Target, a DUF7768 domain-containing protein from Lachnospiraceae (possibly just one domain of it): MKKVFISSPFRGDVECNTEKARGYSRAAYEEGCIPIAPHLLFPQFLNEDEEKERAAGIAMGLELMLDCDEVWVFGTATEGMEQEIRFAVEHGKHLWFKELPEGGAEL

Starting antibody Fv: VH: QVQLVQSGAEVKKPGASVKVSCKAFGYTFTDFPIHWVRQAPGQGLEWVGWIKPENGKTNYAQKFQGRVTMTRDTSISTAYMELSRLRSDDTAVYYCARLREGYPGLGIWGQGTMVTVSS VL: DIQMTQSPSSVSASVGDRVTIACRASESIMFLVNWYQQRPGKAPQLLIYAADKLQSGVPSRFSGSGSGTDFTLTINSLQPEDFATYYCQQQVQLPPTFGGGTKLEIK

Structure prediction before any mutation:
């Protein structure tokens, strides 16, 4: 199965952004892909307000991206997403900009 | 090696429809969306829409919504764009194009299909 | 929609000249501008992607730069075969949009 990295906003309205990220991950599942969404995983046990822990989460996310086949970008890119997009381009990952689904609707 | 080959020029009257084909060679047709871009004589490039060959899903520019239909036949690796209720300002070269591998830029282009709409 | 504004609309230059073409996006597209070359009577060809990366087969006299909203294409030591129209483009948000084009005429 194809692994796809989910790049979407997290900071700001965390509750809303988390719900959208679940929808984006669901869309990948429905296309027969394995969604890799670090911003749905790492905040479960890392503190975003701790600089070292935020940096670790970003680094671990980029490590996971190396094992993905594609990177799917949803929504308006944030600073964190720009890092992910730049890393994807530099490492030759297939980069796709998806339409913005509401509640996980497929593009 | 990777190539998109389009159907030949068309001359149509206002009110008619035109269907342009785009046959893919040298890659797995279902792996990439096919974009359609047009260019009126002496003018710039205008995006018409795309189709995903794997599932037939489409996205059309708002300007063409209701007049354009994009389809594909995966058995012959061919995408189609049909434009209906033609008017003189639909006169343009219509290109199909595919993304570059690994980046969302249009790296592969068909040769273009001239569609002339005149009475 | 993201508007792409090119300047100048045309330029006349001599073989060996350095030519710079500007492109401005109506909102940030990070570094994700593409440049196309279209010779008379031919389909467009991808020239530069991701602001500064040369497509395979593109001569090194072509270079790109910029990020955010302001981007440039530079042709060093202009050659007769560079007579063409150049378009910038974004594909980070649907609909993809092109600049109005810059026609380069060689004296």
């Amino acid at each position: 199965m194809k692994k796809v990295f989910i790049s979407s906003p997290f900071r700001g309205d965390v509750e809303c952004n988390t719900e959208k990220a679940r929808g984006y991950s669901r869309a990948a599942y429905e296309e027969g892909c394995i969604p890799i969404a670090p911003h749905l995983l790492f905040p479960q046990f890392l503190n975003e307000d701790e600089e070292k822990e935020r940096a670790a989460g970003i680094a671990m996310g980029l490590e996971l991206m190396l094992d993905c086949d594609e990177v799917w970008v949803f929504g308006t890119a944030t600073e964190g997403m720009e890092q992910e997009i730049r890393f994807a381009v530099e490492h030759g990952k297939h980069l796709w900009f998806k339409e913005l689904p509401e509640g996980g609707a497929e593009l | 090696q990777v190539q998109l080959v389009q159907s030949g020029a068309e001359v149509k009257k206002p009110g008619a429809s035109v269907k342009v084909s785009c046959k893919a060679f040298g890659y797995t047709f279902t792996d990439f969306p096919i974009h359609w871009v047009r260019q009126a004589p002496g003018q710039g490039l205008e995006w018409v829409g795309w189709i995903k060959p794997e599932n037939g899903k489409t996205n059309y520019a708002q300007k063409f919504q209701g007049r354009v239909t994009m389809t594909r036949d995966t058995s012959i690796s061919t995408a189609y764009m049909e434009l209906s209720r033609l008017r003189s300002d639909d006169t343009a070269v219509y290109y199909c194009a595919r993304l570059r591998e690994g980046y969302p830029g249009l790296g592969i282009w068909g040769q273009g299909t001239m569609v002339t709409v005149s009475s | 929609d993201i508007q792409m504004t090119q300047s100048p609309s045309s330029v006349s230059a001599s073989v060996g000249d350095r030519v710079t073409i500007a492109c401005r996006a109506s909102e940030s597209i990070m570094f994700l501008v593409n440049w196309y070359q279209q010779r008379p009577g031919k389909a467009p060809q991808l020239l530069i992607y991701a602001a500064d990366k040369l497509q395979s087969g593109v001569p090194s006299r072509f270079s790109g730069s910029g990020s955010g909203t302001d981007f440039t294409l530079t042709i060093n030591s202009l050659q007769p075969e560079d007579f063409a129209t150049y378009y910038c483009q974004q594909q980070v948000q649907l609909p993809p949009t092109f600049g109005g084009g810059t026609k380069l005429e060689i004296k």

The site centres on a target helix carrying E82, I85, R86 and V89 and a neighbouring strand carrying W96 and F97. Light-chain M30, F31 and L32 in CDR-L1 cover the helix, while heavy-chain CDR-H3 lies along the strand and the loop leading into it. Numbering is sequential along each chain, and antibody residues are marked heavy-chain or light-chain. All structures and binding effects here are a prediction model's presumably reasonable guesses, and none is measured.

## Heavy-chain P104L

Heavy-chain P104L is predicted to be harmless, with no gain over the starting design, which remains the incumbent (the best so far). The CDR-H3 proline rests against target L95 and F97, whereas leucine meets target V89. Neighbouring heavy-chain Y103 moves from target V89 to H94, so the changes in packing may cancel out.

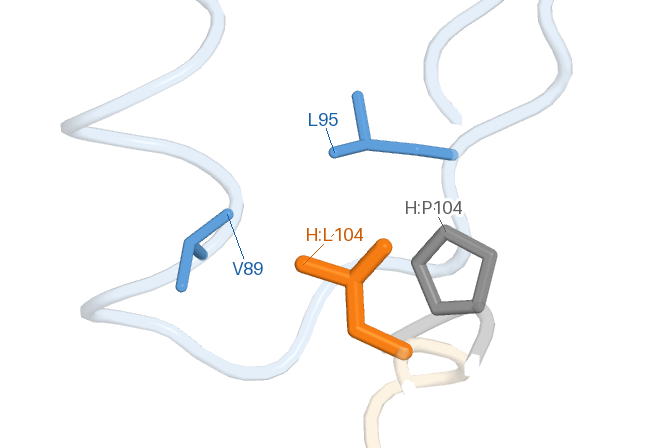
Heavy-chain P104L near target V89 and L95, with the old binder laid onto the new pose, the old side chain gray, the new one orange and target residues blue. The close-ups each come from a single predicted structure, whose polar contacts are dashed; the description keeps to bonds found in a majority of the models.

## Heavy-chain G102E

With heavy-chain G102E, the modelled interaction stays about the same. This CDR-H3 glycine makes a backbone hydrogen bond to target H94. Glutamate gives that up and lies against target G92 and K93, apparently an even exchange.

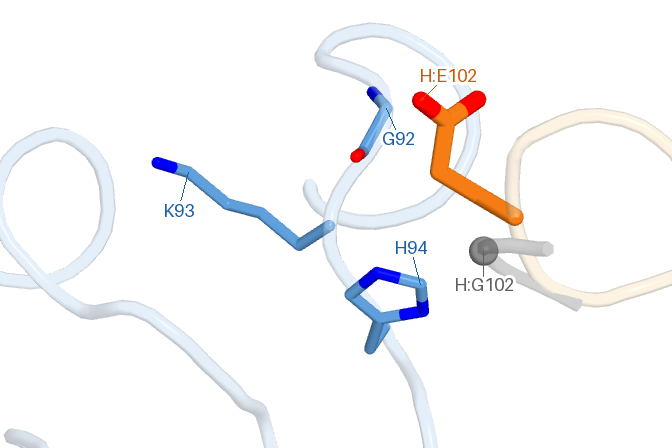
Heavy-chain G102E with target G92, K93 and H94.

## Light-chain L94M

Light-chain L94M makes little predicted difference. The leucine in CDR-L3 has no lasting contact with the target, and methionine only grazes target E99, an acidic residue with little to offer a nonpolar side chain.

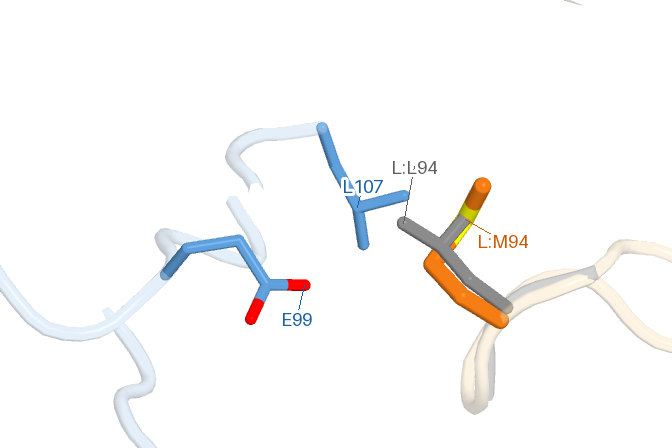
Light-chain L94M near target E99 and L107, with the old binder laid onto the new pose.

## Heavy-chain E101P

The heavy-chain E101P substitution is predicted to be harmless. Glutamate in CDR-H3 leans on target H94, while proline finds no stable partner, and heavy-chain Y103 also leaves target V89. Neither lost contact seems to contribute much.

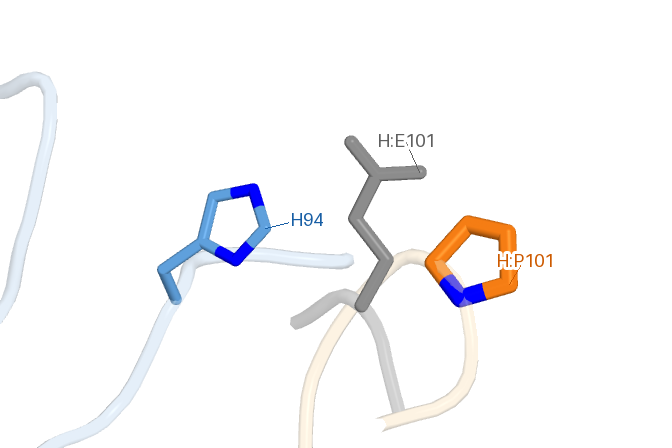
Heavy-chain E101P beside target H94.

## Light-chain F31P

The modelled interaction gets much weaker with light-chain F31P. Phenylalanine spreads over I85, R86 and V89 on the target helix. The variant cannot be placed reliably, so its contacts are unknown, but losing a broad aromatic face from this largely nonpolar patch is a likely cause.

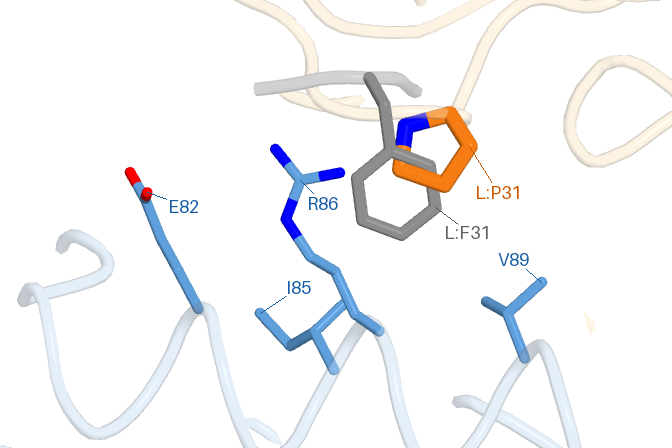
Light-chain F31P with target E82, I85, R86 and V89.

## Heavy-chain K57N

Heavy-chain K57N leaves predicted binding essentially unchanged. The CDR-H2 lysine only brushes target E106, and asparagine makes no persistent contact. Opposite charges in such a glancing encounter are probably worth little.

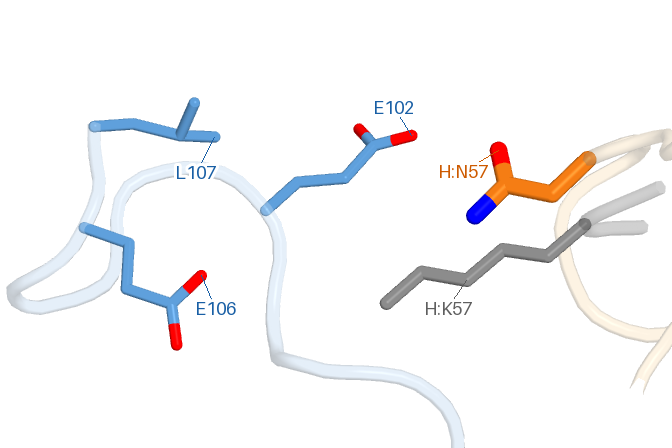
Heavy-chain K57N with target E102, E106 and L107.

## Light-chain F31E

Light-chain F31E is predicted to be very harmful. The ring that covers target I85, R86 and V89 is gone, and no dependable binding arrangement emerges. Glutamate could in principle pair with the arginine, but it presumably makes a poor cover for the hydrophobic residues alongside.

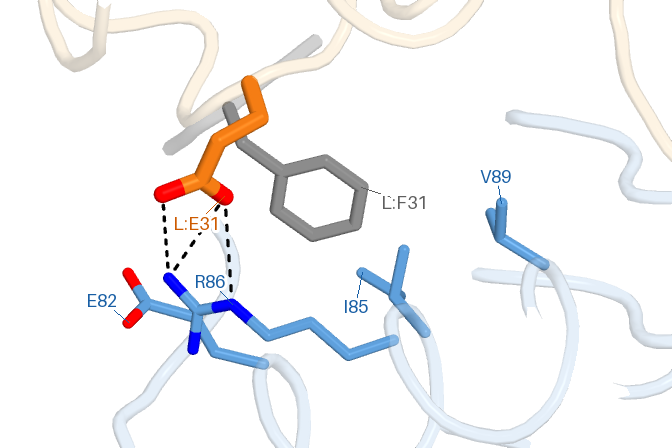
Light-chain F31E with target E82, I85, R86 and V89.

## Light-chain V92Q

For light-chain V92Q, the modelled interaction holds level. Valine in CDR-L3 sits against target F97, which glutamine scarcely reaches. Heavy-chain K52 gains contact with target W96, and heavy-chain P104 moves from target L95 and F97 to V89. The valine contact appears dispensable, or else the repacking compensates.

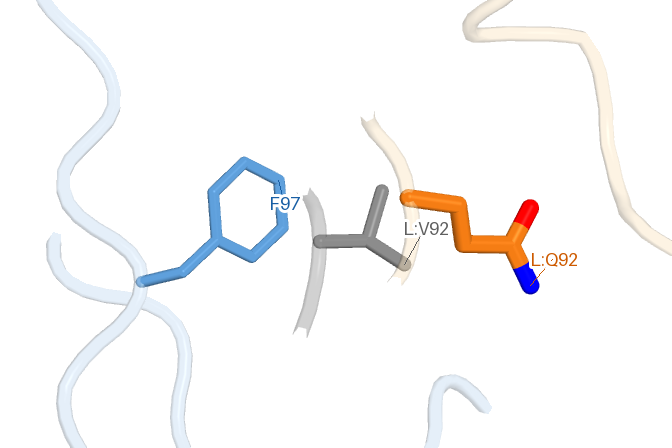
Light-chain V92Q beside target F97.

## Light-chain M30V

Light-chain M30V makes the modelled interaction weaker. The long, flexible methionine in CDR-L1 reaches target A77, E82 and I85. Valine is shorter and branches near the backbone, so it may fail to fill that space, although the variant's placement is too uncertain to confirm this.

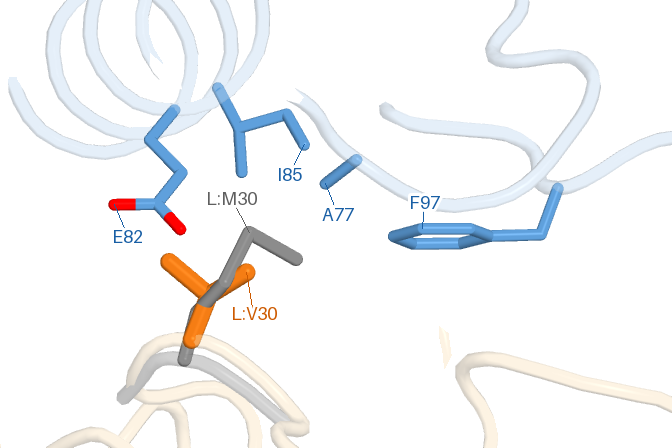
Light-chain M30V with target A77, E82, I85 and F97.

## Light-chain A50I

A strongly harmful effect is predicted for light-chain A50I. The CDR-L2 alanine just skims target V89, and with isoleucine the complex has no trustworthy geometry. The slight original contact does not explain so large a loss, though the extra bulk may crowd the packing around the target helix.

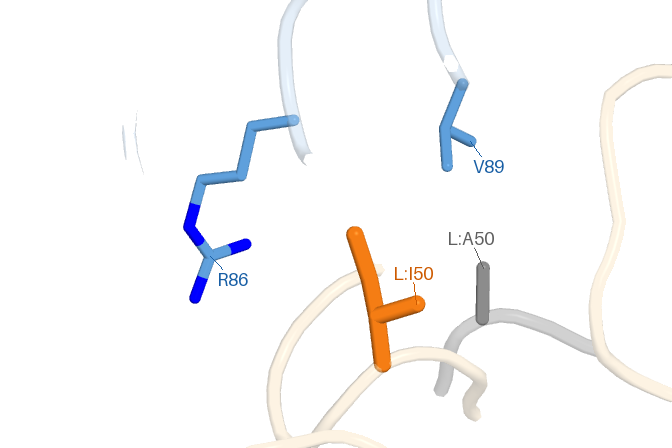
Light-chain A50I with target R86 and V89.

## Heavy-chain G102K

Heavy-chain G102K is predicted to be harmless but no help. Lysine replaces the backbone hydrogen bond to target H94 with packing along G92, K93 and H94. Since glutamate fares similarly, this position seems indifferent to charge and has room for a long side chain.

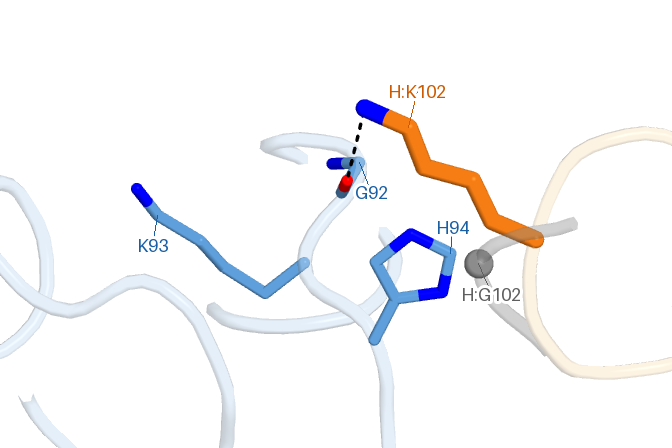
Heavy-chain G102K with target G92, K93 and H94.

## Light-chain L32F

With light-chain L32F, the modelled interaction becomes far weaker. The CDR-L1 leucine bridges target I85 on the helix and F97 on the strand, and the variant has no well-defined position on the target. Phenylalanine is also hydrophobic, which suggests that its larger, flatter shape is the problem.

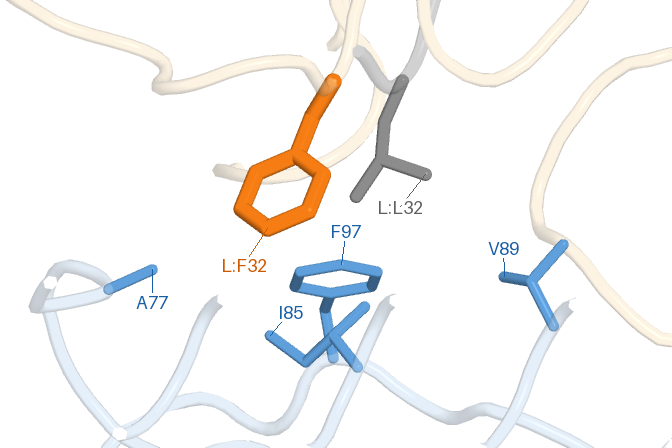
Light-chain L32F with target A77, I85, V89 and F97.

## Light-chain F31D

Light-chain F31D sharply weakens the modelled interaction. As with proline and glutamate, no credible arrangement replaces the packing on target I85, R86 and V89. All these replacements lack the large hydrophobic ring, whose loss is the simplest shared explanation.

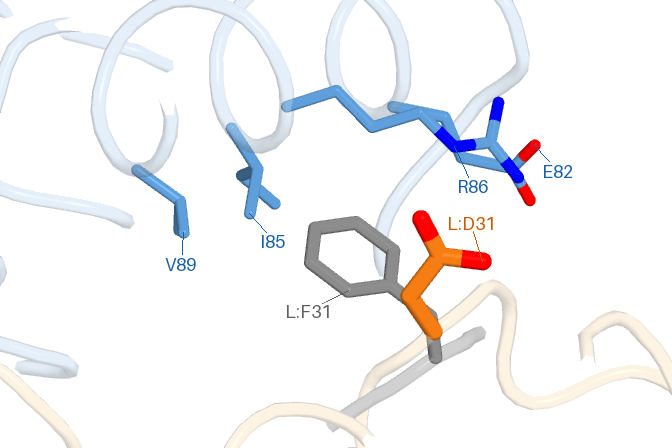
Light-chain F31D with target E82, I85, R86 and V89.

## Light-chain Q93K

Light-chain Q93K is predicted to be helpful, and this variant becomes the incumbent. Glutamine in CDR-L3 has no consistent partner, whereas lysine comes just within reach of target E99. Elsewhere, heavy-chain K52 gains target W96, heavy-chain Y103 trades target V89 for H94 and L95, and heavy-chain P104 leaves target L95 and F97.

Charge attraction may contribute, but the lysine contact is faint and similar repacking occurs in neutral variants, so the cause is uncertain.

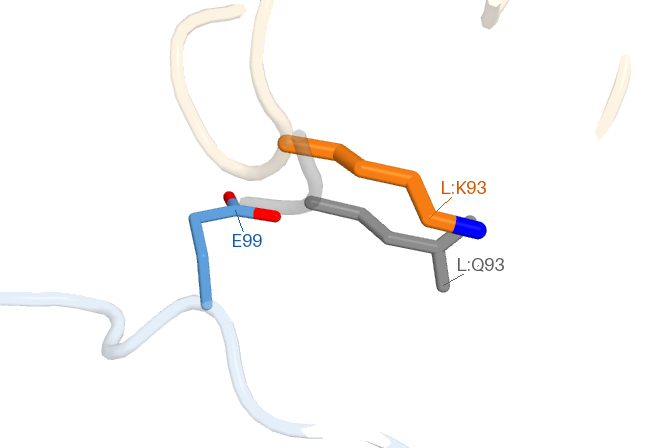
Light-chain Q93K beside target E99.

## Light-chain F31P on the Q93K background

Added to light-chain Q93K, light-chain F31P is again predicted to be very harmful. Without the ring on target I85, R86 and V89, the antibody once more cannot be positioned with confidence. The gain in CDR-L3 apparently cannot stand in for this packing.

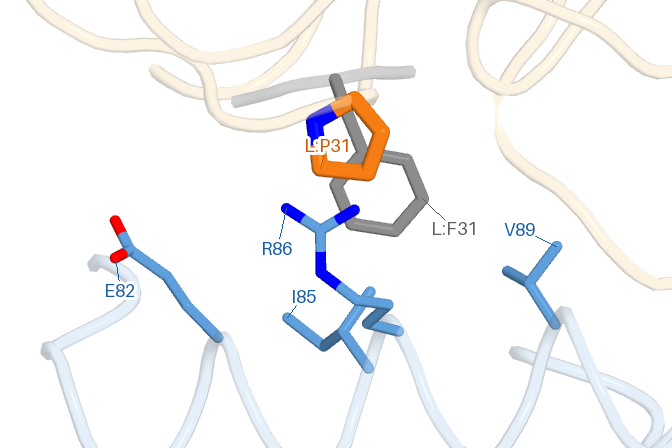
Light-chain F31P with target E82, I85, R86 and V89.

## Heavy-chain Y103E

The modelled interaction gets stronger with heavy-chain Y103E, which joins light-chain Q93K in the incumbent. The CDR-H3 tyrosine lies against target H94, L95 and F97, while glutamate keeps no regular contact of its own.

The gains appear near the target's C-terminus. Heavy-chain P33 meets target E106, heavy-chain H35 hydrogen-bonds to the same residue, and heavy-chain W50 hydrogen-bonds to the backbone of target G104. Light-chain K53 loses its packing against target V89. The benefit is probably indirect, perhaps because removing the bulky ring lets the end of the target settle against the heavy chain.

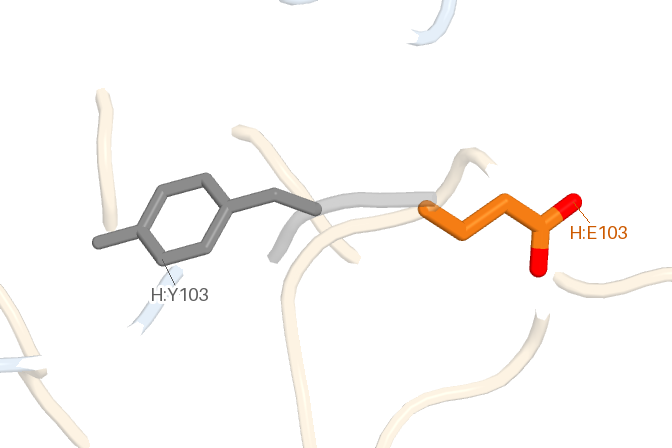
Heavy-chain Y103E, with the old binder laid onto the new pose and no target residue near enough to draw.

## Heavy-chain P104V

Heavy-chain P104V is predicted to be highly harmful and is not kept. In the incumbent, this proline nestles against target V89 and L107. Valine makes only marginal contact with target L95, the binding pose shifts, and the new contacts of heavy-chain P33, H35 and W50 with target E106 and G104 disappear.

Proline may hold CDR-H3 in a shape that accommodates the target's C-terminus. Leucine is tolerated here in the starting design, so the loss could reflect the changed background, valine's shape or both.

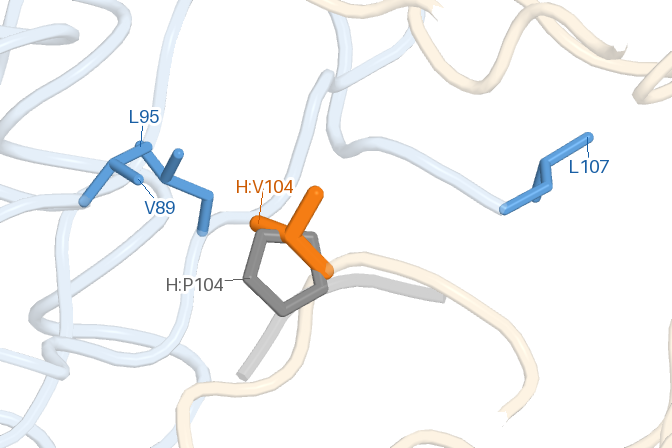
Heavy-chain P104V with target V89, L95 and L107.

## Final design

The best design overall is light-chain Q93K/heavy-chain Y103E. Its modelled interaction is much stronger than that of the starting design, and its interface is predicted with moderate confidence.

Final sequences: VH: QVQLVQSGAEVKKPGASVKVSCKAFGYTFTDFPIHWVRQAPGQGLEWVGWIKPENGKTNYAQKFQGRVTMTRDTSISTAYMELSRLRSDDTAVYYCARLREGEPGLGIWGQGTMVTVSS VL: DIQMTQSPSSVSASVGDRVTIACRASESIMFLVNWYQQRPGKAPQLLIYAADKLQSGVPSRFSGSGSGTDFTLTINSLQPEDFATYYCQQQVKLPPTFGGGTKLEIK

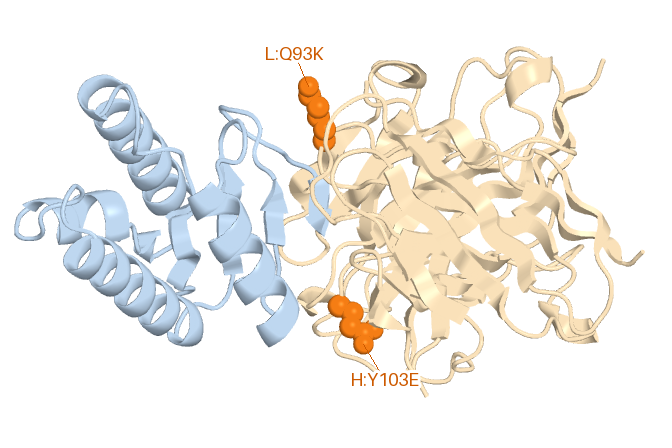
The whole final complex, with the target pale blue, the binder pale orange and the side chains of light-chain Q93K/heavy-chain Y103E as orange spheres.

## What the target wants

The predictions favor a closely fitted hydrophobic cover for the target helix and nearby F97. That means a long, flexible side chain at light-chain M30, a broad ring at light-chain F31 and leucine's size at light-chain L32, with light-chain A50 kept small.

They also favor engaging the target's W96 and C-terminal residues. Heavy-chain P33, W50 and K52 pack around target W96, while heavy-chain H35 and W50 and light-chain Q91 supply hydrogen bonds to the target's G104–E106 stretch. Heavy-chain L99 and P104 and light-chain L32 give target L107 nonpolar neighbours. Most of these roles are read from the final model and are untested by substitution. Lysine at light-chain 93 and glutamate at heavy-chain 103 are preferred despite little direct contact.

In the starting background, the substitutions tried at heavy-chain 57, 101 and 102 and light-chain 92 and 94 are predicted to change little. The predictions argue against proline or an acidic residue at light-chain 31, valine at light-chain 30, added bulk at light-chain 32 or 50, and valine at heavy-chain 104 once the target's C-terminus is engaged.